# Side-chain changes in a nanobody directed at the Veg protein

The target was the Veg protein, with the sequence: MAKSILEIKQELEGRVGQRVLVTAQAGRKRVAKHHGVLSKTYPAIFVVHVNEGQGQISRISYSYTDLLTQNISIDFEDEEAQA

The starting binder was a 126-residue nanobody (VHH), with the sequence: DVQLVESGGGLVQAGGSLRLSCAASGFTFSTNTMYWGRQAPGKGREWVSGISTSGSIKAYASSVKGRFTISRDNAKNTLYLQMNNLKPEDTALYYCVKPRKFTIRYRPPPDAPLYWGQGTQVTVSS

Predicted complex (target, then binder):
């Protein structure tokens, strides 16, 4: 496992259960944004649970490689620095 | 409180080098993505470089790629920017920047909530 991929995986493992915003490229000039909870990490991917409304939960998986290449990005919503 | 204190700026001739430092306090430095930003005279703030928590992932604006190197020393809570082959267009107030919340973005989006230091002036004469 590349050192940079291992770093990304470790950062996510330590933050399972936190609320996140995942931003993904959805085609030319289009961006998909998903608010959810980082629910689980696996060796090559991680899973975010997204509340679709009306009590429906979608599970969306993403690769660590896509984070490394910045094809997707992830922001954590629960951690705040001192104002 | 989050504090970011930059140093190492100065006047240098084109082609020269400078090394900027940022002393960080008031938060756990080693678990945060960090950035350098700058503001040239008469222009808005722009992103220069970003670095992951361990330093294994680094990103640069196209205008500085190959000339600038970001690094960090987590034991000293210090962020660095090595600037080589400086050009007059690099003249700016340089800022140490911390995202308010943890992120795996190495370039912050334009509307990201960020902490900025006070800046250190870099002036490159021709």
């Amino acid at each position: 496992m590349a050192k940079s991929i291992l770093e990304i995986k470790q950062e996510l493992e330590g933050r399972v259960g936190q609320r996140v915003l995942v931003t993904a490229q959805a085609g030319r000039k289009r961006v998909a944004k998903h608010h959810g909870v980082l629910s689980k990490t696996y060796p090559a991917i991680f899973v975010v649970h997204v509340n679709e409304g009306q009590g429906q939960i979608s599970r969306i998986s993403y690769s660590y490689t896509d984070l490394l290449t910045q094809n997707i990005s992830i922001d954590f919503e629960d951690e705040e620095a001192q104002a | 409180d989050v504090q970011l204190v930059e140093s190492g700026g100065g006047l240098v001739q084109a082609g020269g080098s400078l090394r900027l430092s940022c002393a960080a306090s008031g938060f756990t430095f080693s678990t945060n993505t960090m950035y350098w930003g700058r503001q040239a005279p008469g222009k808005g703030r722009e992103w220069v470089s970003g670095i992951s928590t361990s330093g294994s992932i680094k990103a640069y604006a196209s205008s500085v790629k190959g000339r600038f190197t970001i690094s960090r020393d987590n034991a000293k809570n210090t962020l660095y920017l090595q600037m080589n082959n400086l050009k007059p267009e690099d003249t700016a107030l340089y800022y140490c920047v911390k995202p308010r919340k943890f992120t795996i973005r190495y370039r912050p989006p334009p509307d990201a909530p960020l902490y900025w230091g006070q800046g250190t002036q870099v002036t490159v004469s021709s």

The site combined a helical face of the target, including Ser4, Glu7, Ile8, Glu11, Arg15 and Leu68, with a strand running from Ser73 to Phe76 and its flanking loops. The binder's CDR2 loop lay against the helical face, CDR3 followed the strand, and CDR1 approached target Arg15. Residues are numbered sequentially along each chain, not by an antibody scheme.

All structures and binding outcomes were computed predictions, and none was measured experimentally. Each mutant was made from, and compared with, the best design so far, termed the template.

## R105K/Y106H

In CDR3, Arg105 formed a salt bridge with target Asp75 and a hydrogen bond to target Ser73, while Tyr106 rested against target Gln70. Carrying R105K/Y106H, the binder formed a far weaker predicted interaction than the template did. It could not be placed reliably on the target. Keeping a positive charge at 105 was apparently not enough, although the two changes could not be judged separately.

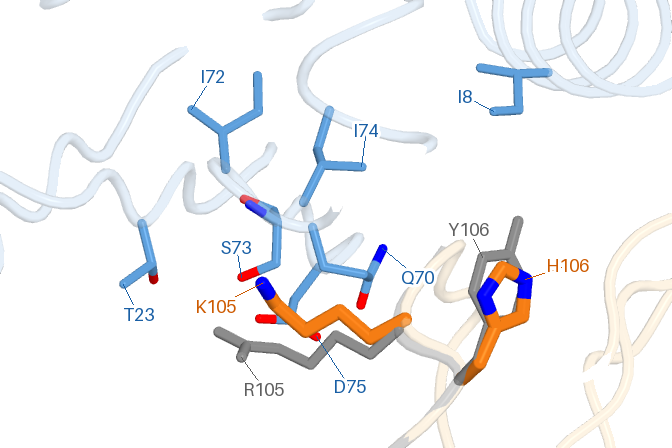
R105K/Y106H is laid onto the template's pose, with old side chains in gray, new ones in orange and target residues, including Gln70, Ser73 and Asp75, in blue. The close-ups each come from a single predicted structure, whose polar contacts are dashed; the text goes by what most predictions agree on, which may be fewer bonds.

## S54M/K58T

In CDR2, Ser54 hydrogen-bonded to target Glu7 through both backbone and side chain, whereas Lys58 had no lasting contact with the target. When S54M/K58T was introduced, predicted binding improved, and this mutant became the template. Met54 gave up the side-chain bond but kept the backbone bond and still lay against Glu7, while Thr58 remained uninvolved. Binder Ser56 gained contact with target Lys3, and binder Ile104 drew away from target Ile8 and Leu12. The hydroxyl at 54 thus seemed dispensable, but neither change could be credited alone.

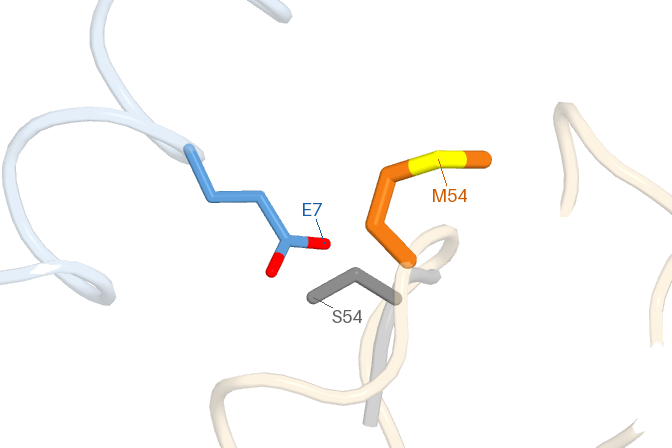
S54M is shown beside target Glu7.

## T31K

Thr31, in CDR1, only grazed target Arg15 and Glu80. T31K left the binder's modelled hold much tighter and was carried forward. The Lys31 backbone hydrogen-bonded to Arg15, and binder Lys101 and Phe102 gained contacts with target Phe76. A backbone bond does not require lysine, so the benefit may have come from better seating of the loops or from attraction to the target's acidic tail.

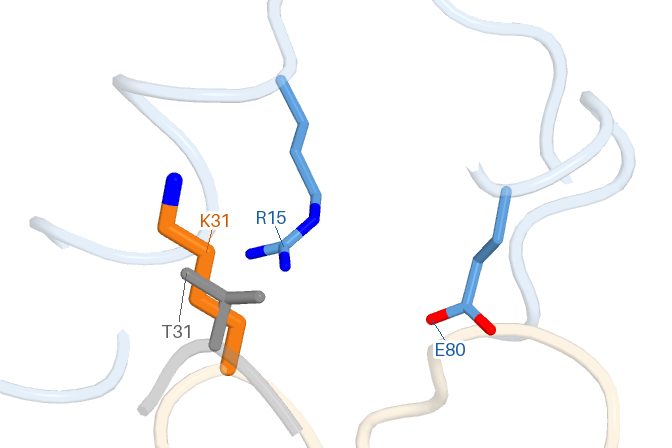
T31K is shown with target Arg15 and Glu80.

## I57T

Ile57, in CDR2, nestled against target Ser4, Ile8 and Leu68. The predicted effect of I57T on binding was strongly negative. Thr57 exchanged that packing for a hydrogen bond to Ser4, and binder Phe102 and Thr103 lost hydrogen bonds to the target strand. A small polar side chain probably covered this largely hydrophobic patch poorly.

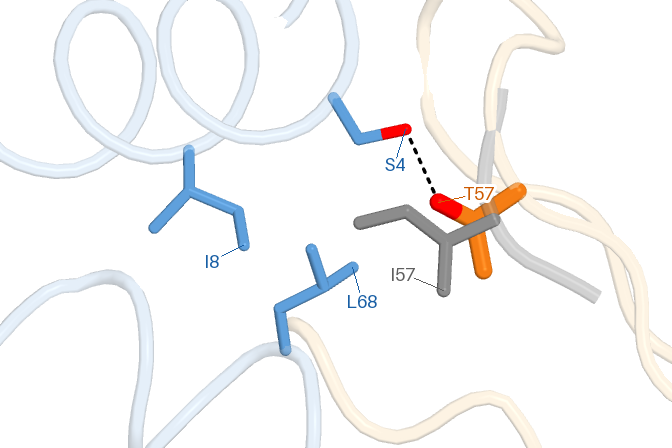
I57T is shown with target Ser4, Ile8 and Leu68.

## I104V

Ile104, in CDR3, sat among target Leu12, Leu67 and Ile74, with backbone hydrogen bonds to target Gln70 and Ile74. With I104V present, the binder's hold was predicted to loosen greatly. Val104 lost both the Leu12 contact and the backbone pairing with Ile74, and binder Thr103 and Tyr106 also lost packing. Valine, one carbon smaller, probably could not reach the helix while staying paired with the strand.

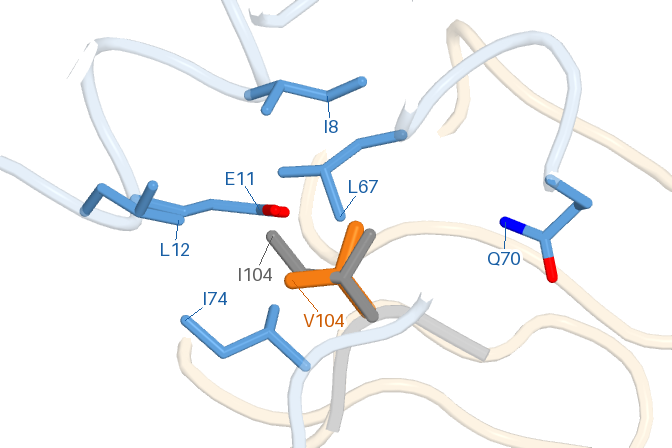
I104V is shown among target residues including Leu12, Leu67, Gln70 and Ile74.

## Y106L

Binder Tyr106 lay against Gln70 in a target loop. Once Y106L was made, the binder was predicted to bind far more loosely. Leu106 found no stable contact, and binder Lys31 and Lys101 lost their hydrogen bonds to target Arg15 and Glu77, respectively. The broad tyrosine ring may have offered the glutamine a surface that leucine could not.

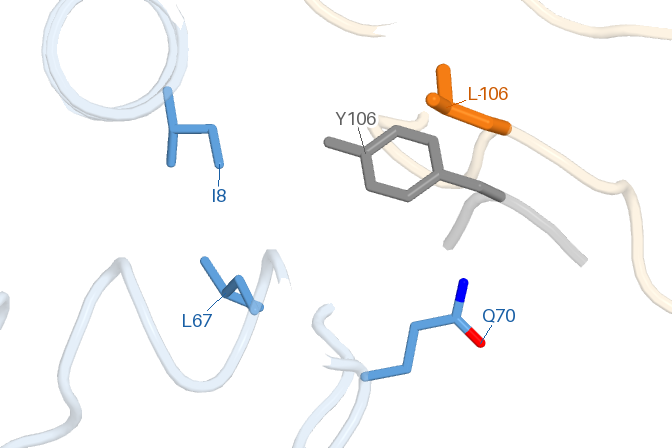
Y106L is shown with target Ile8, Leu67 and Gln70.

## G55R

Gly55, in CDR2, made only glancing contact with target Glu7. Carrying G55R, the binder formed a weaker computed interaction than the template. Arg55 engaged Glu7 no further. Binder Met54 gained contact with target Gln10, but other binder residues lost packing against target Ser4, Leu68 and Phe76. Glycine may have allowed a loop shape that arginine disturbed.

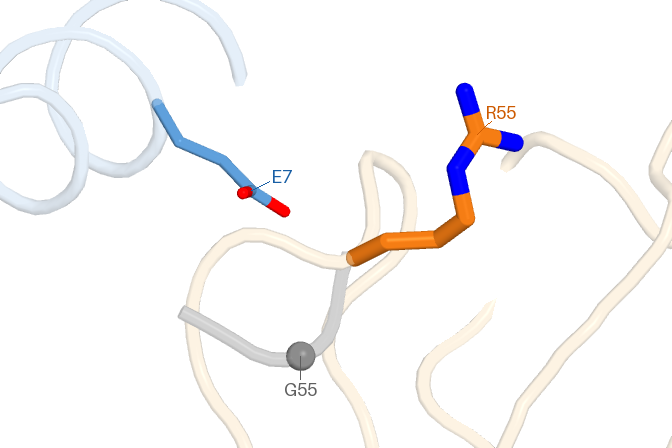
G55R is shown near target Glu7.

## R105Y

Binder Arg105 hydrogen-bonded to target Thr23 and Ser73 and paired with the charge of target Asp75. When R105Y was introduced, predicted binding was severely weakened. No dependable arrangement of the complex emerged, but a rigid aromatic ring plausibly fitted this polar surface badly.

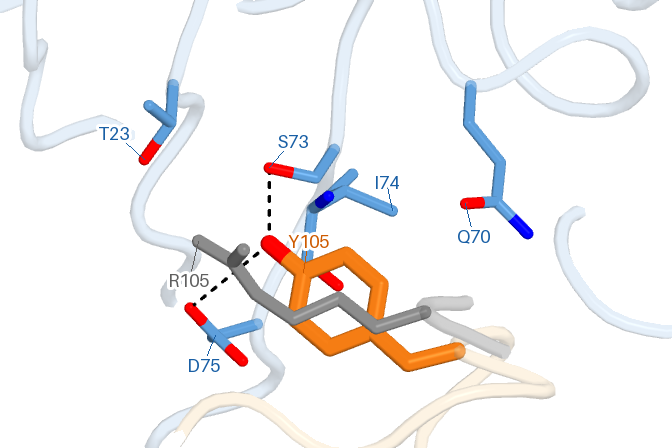
R105Y is shown with target residues including Thr23, Ser73 and Asp75.

## F102P

Phe102, in CDR3, touched target Glu11, Arg15 and Phe76 and paired with the backbone of Phe76. F102P left the predicted hold tighter and joined the template. Pro102 retained these contacts except the one with Glu11, while the packing of binder Ile104 shifted from target Ile74 to target Glu11 and Phe76. Proline restricts the backbone and may have held CDR3 in a shape suited to the strand.

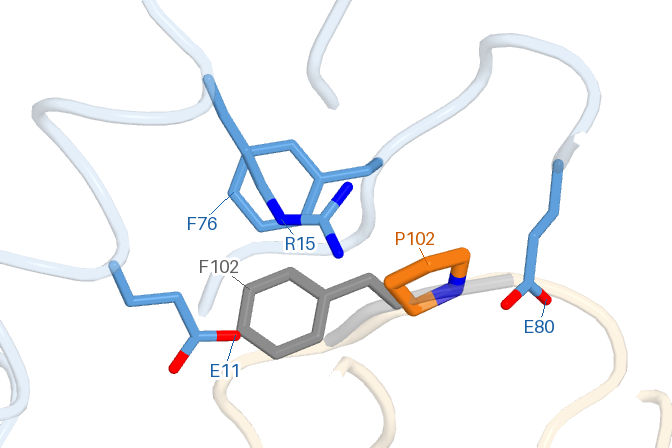
F102P is shown with target Glu11, Arg15, Phe76 and Glu80.

## Y106L on the Pro102 template

Binder Tyr106 now made a backbone hydrogen bond to target Gln70 as well as resting on it. The computed effect of Y106L on binding was strongly negative. This time the binder could not be positioned with confidence, and the repeated loss suggested that both templates depended on the tyrosine.

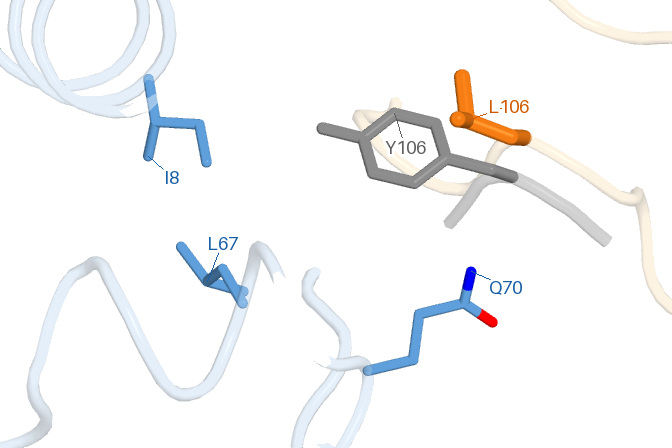
Y106L is shown near target Ile8, Leu67 and Gln70.

## G26E

Gly26, in CDR1, had no persistent contact with the target. With G26E present, the binder's hold was predicted to stay about the same, and the template was retained. Glu26 likewise found no partner, as would be expected outside the interface.

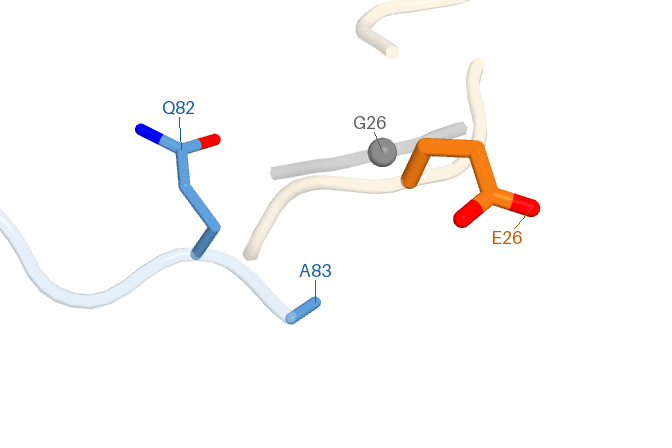
G26E is shown with target Gln82 and Ala83.

## M54K

Binder Met54 lay against target Glu7 and bonded to it through the backbone. Once M54K was made, the binder was predicted to bind much as before, so methionine stayed. Lys54 kept these contacts and added a hydrogen bond to target Gln10, which perhaps gained little in competition with water.

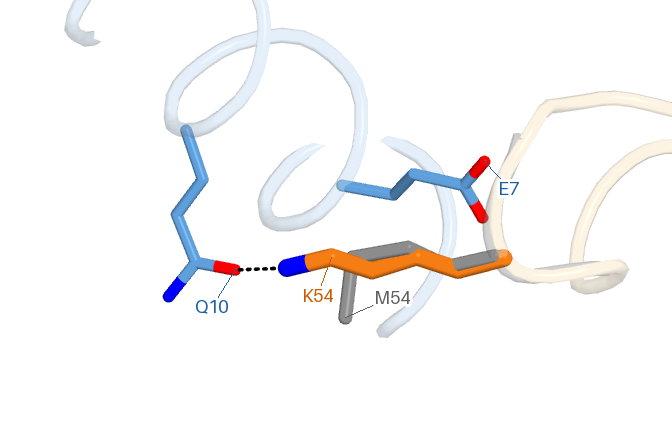
M54K is shown with target Glu7 and Gln10.

## S56H

Ser56, in CDR2, touched target Ser4 and hydrogen-bonded to target Glu7 through backbone and side chain. Carrying S56H, the binder formed a predicted interaction that roughly matched that of the template, and the change was not kept. His56 preserved these contacts and also reached target Lys3, suggesting room for a larger hydrogen-bond donor.

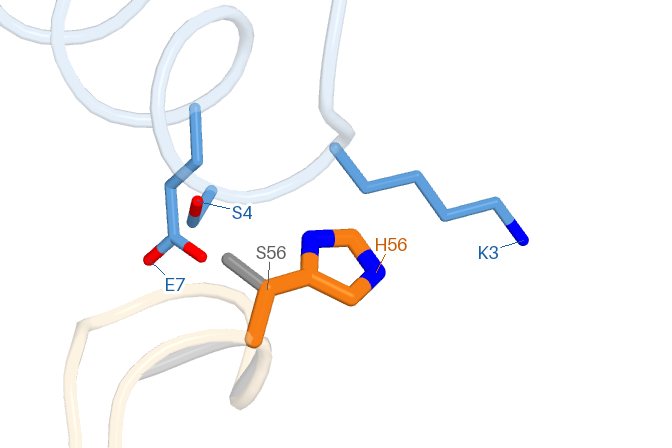
S56H is shown with target Lys3, Ser4 and Glu7.

## S52A/I57D

In CDR2, Ser52 hydrogen-bonded to target Glu7, and Ile57 covered target Ser4, Ile8 and Leu68. When S52A/I57D was introduced, modelled binding was greatly weakened, with no reliable placement of the binder. Alanine removed a hydroxyl, while aspartate brought negative charge to a hydrophobic patch near Glu7. Either change, or both, could have been responsible.

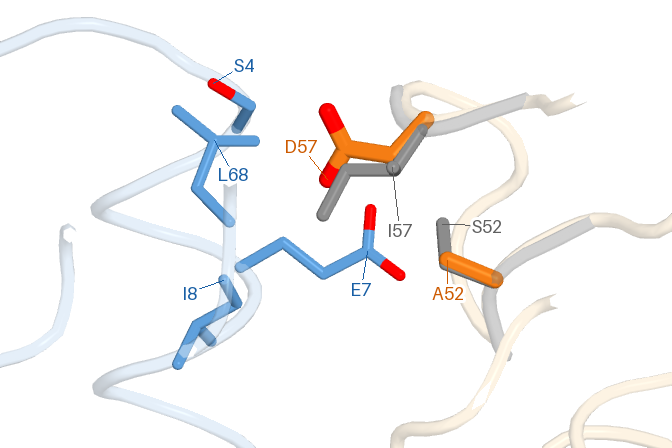
S52A/I57D is laid onto the template's pose beside target Ser4, Glu7, Ile8 and Leu68.

## K98E/I104L

In CDR3, Lys98 made no sustained target contact, while Ile104 touched target Glu11, Leu12, Leu67 and Phe76. K98E/I104L left the predicted hold looser. Leu104 kept the backbone pairing with target Ile74 and gained a backbone bond to target Gln70, but lost Phe76. The cause may have been leucine's different branching, the charge reversal at 98 against an acidic target, or both.

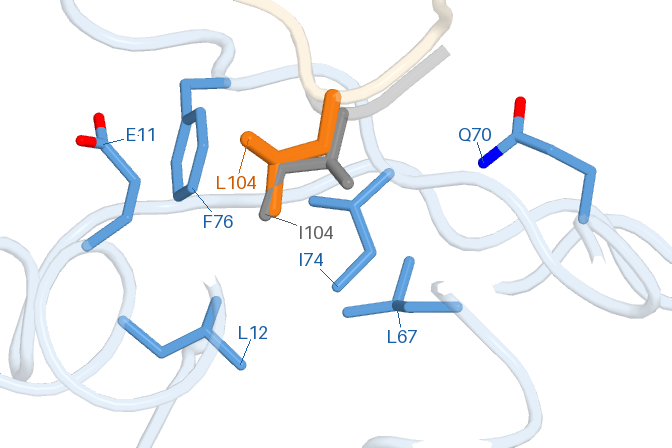
I104L is shown among target residues including Glu11, Leu12, Leu67 and Phe76.

## M54R/R105Q

Binder Met54 contacted target Glu7, and binder Arg105 engaged target Thr23, Ser73 and Asp75. The predicted effect of M54R/R105Q on binding was essentially neutral, and the template stood. Gln105 lost the salt bridge and hydrogen bonds, merely resting on Ser73, while Arg54 added packing and a hydrogen bond with target Gln10. Either the salt bridge was dispensable or the gain at 54 offset its loss.

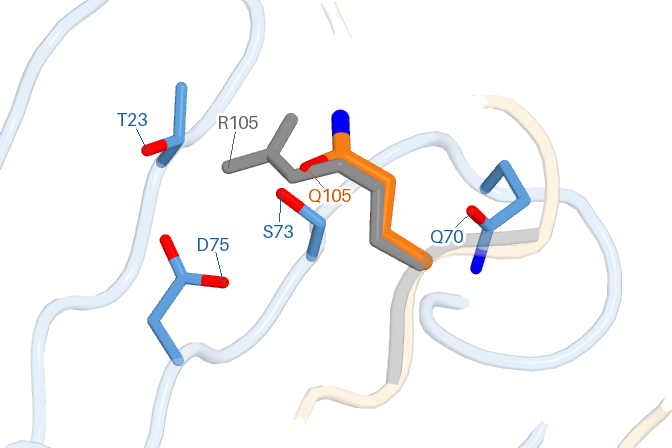
R105Q is shown with target Thr23, Gln70, Ser73 and Asp75.

## S56T

Binder Ser56 lay on target Ser4 and offered its hydroxyl to target Glu7. With S56T present, the binder's computed hold remained about as it was, and serine was retained. Thr56 kept the hydrogen bonds and added packing against target Lys3 and Glu7. As with histidine, extra contact here seemed to bring little benefit.

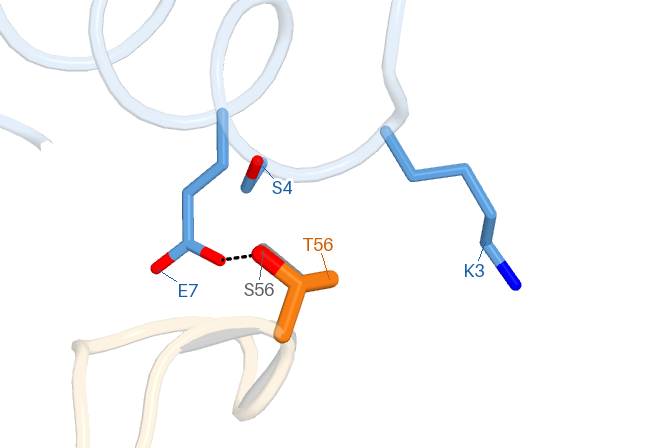
S56T is shown with target Lys3, Ser4 and Glu7.

## I57L

Binder Ile57, seated on target Ser4, Ile8 and Leu68, was replaced by its isomer leucine. Once I57L was made, the binder was predicted to bind much more loosely. Leu57 touched the same residues, so the contacts did not explain the loss. A need for isoleucine's particular shape was one possibility.

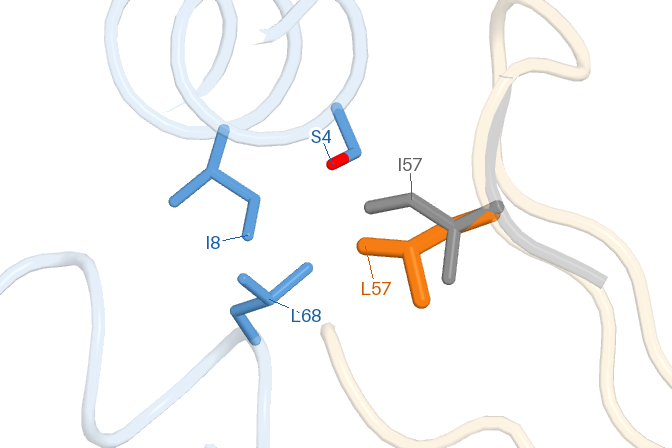
I57L is shown with target Ser4, Ile8 and Leu68.

## R105Y on the Pro102 template

Binder Arg105 still bonded to target Thr23 and Ser73 and formed its salt bridge with target Asp75. Carrying R105Y, the binder formed a far weaker predicted interaction than the template and again could not be placed reliably. Since glutamine had been tolerated alongside M54R, the ring's bulk may have mattered more than the missing charge.

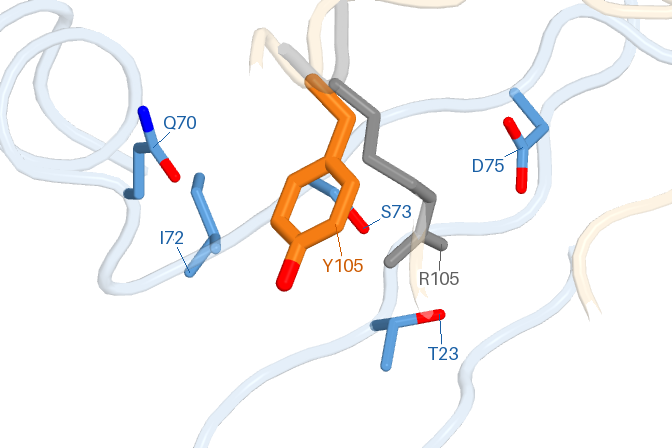
R105Y is shown near target residues including Thr23, Ser73 and Asp75.

## The design carrying T31K/S54M/K58T/F102P

The best design overall carried T31K/S54M/K58T/F102P. It was predicted to bind far better than the starting nanobody, and its interface was modelled with confidence.

Its sequence was: DVQLVESGGGLVQAGGSLRLSCAASGFTFSKNTMYWGRQAPGKGREWVSGISTMGSITAYASSVKGRFTISRDNAKNTLYLQMNNLKPEDTALYYCVKPRKPTIRYRPPPDAPLYWGQGTQVTVSS

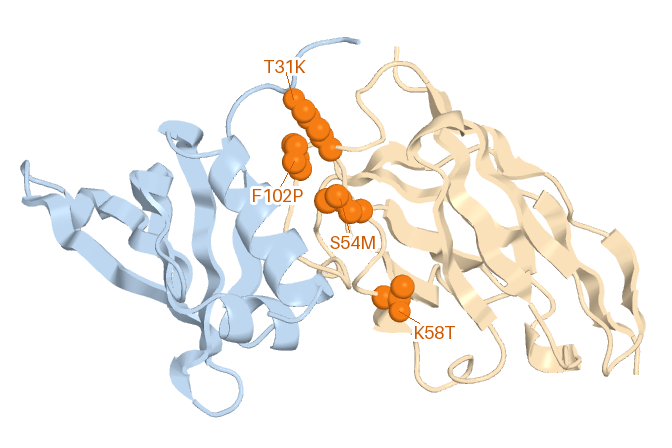
The whole final complex is shown with the target in pale blue, the binder in pale orange and the side chains that differ from the start as orange spheres.

## What the predictions favored

On the helical face, the predictions favored a CDR2 that surrounded target Glu7 with hydrogen bonds from binder Ser52, Thr53, the backbone at 54 and a donor at 56, where serine, threonine and histidine served about equally. Binder position 54 accepted methionine or lysine, and glycine was preferred to arginine at 55. Binder position 57 called for isoleucine over target Ile8 and Leu68, and even leucine fared badly there. In CDR1, lysine was strongly favored over threonine at 31.

Along the target strand, the favored CDR3 paired with target Phe76 and Ile74 through the backbones of Pro102 and Ile104, with Lys101 and Thr103 adding hydrogen bonds. Isoleucine at 104 filled the space by target Leu12 and Leu67, arginine at 105 met target Ser73 and Asp75, and tyrosine at 106 covered target Gln70. Glutamine at 105 was tolerated, but was tested only with M54R. The predictions argued most strongly against replacing binder Ile57, shortening Ile104, placing tyrosine at 105 or exchanging Tyr106 for leucine.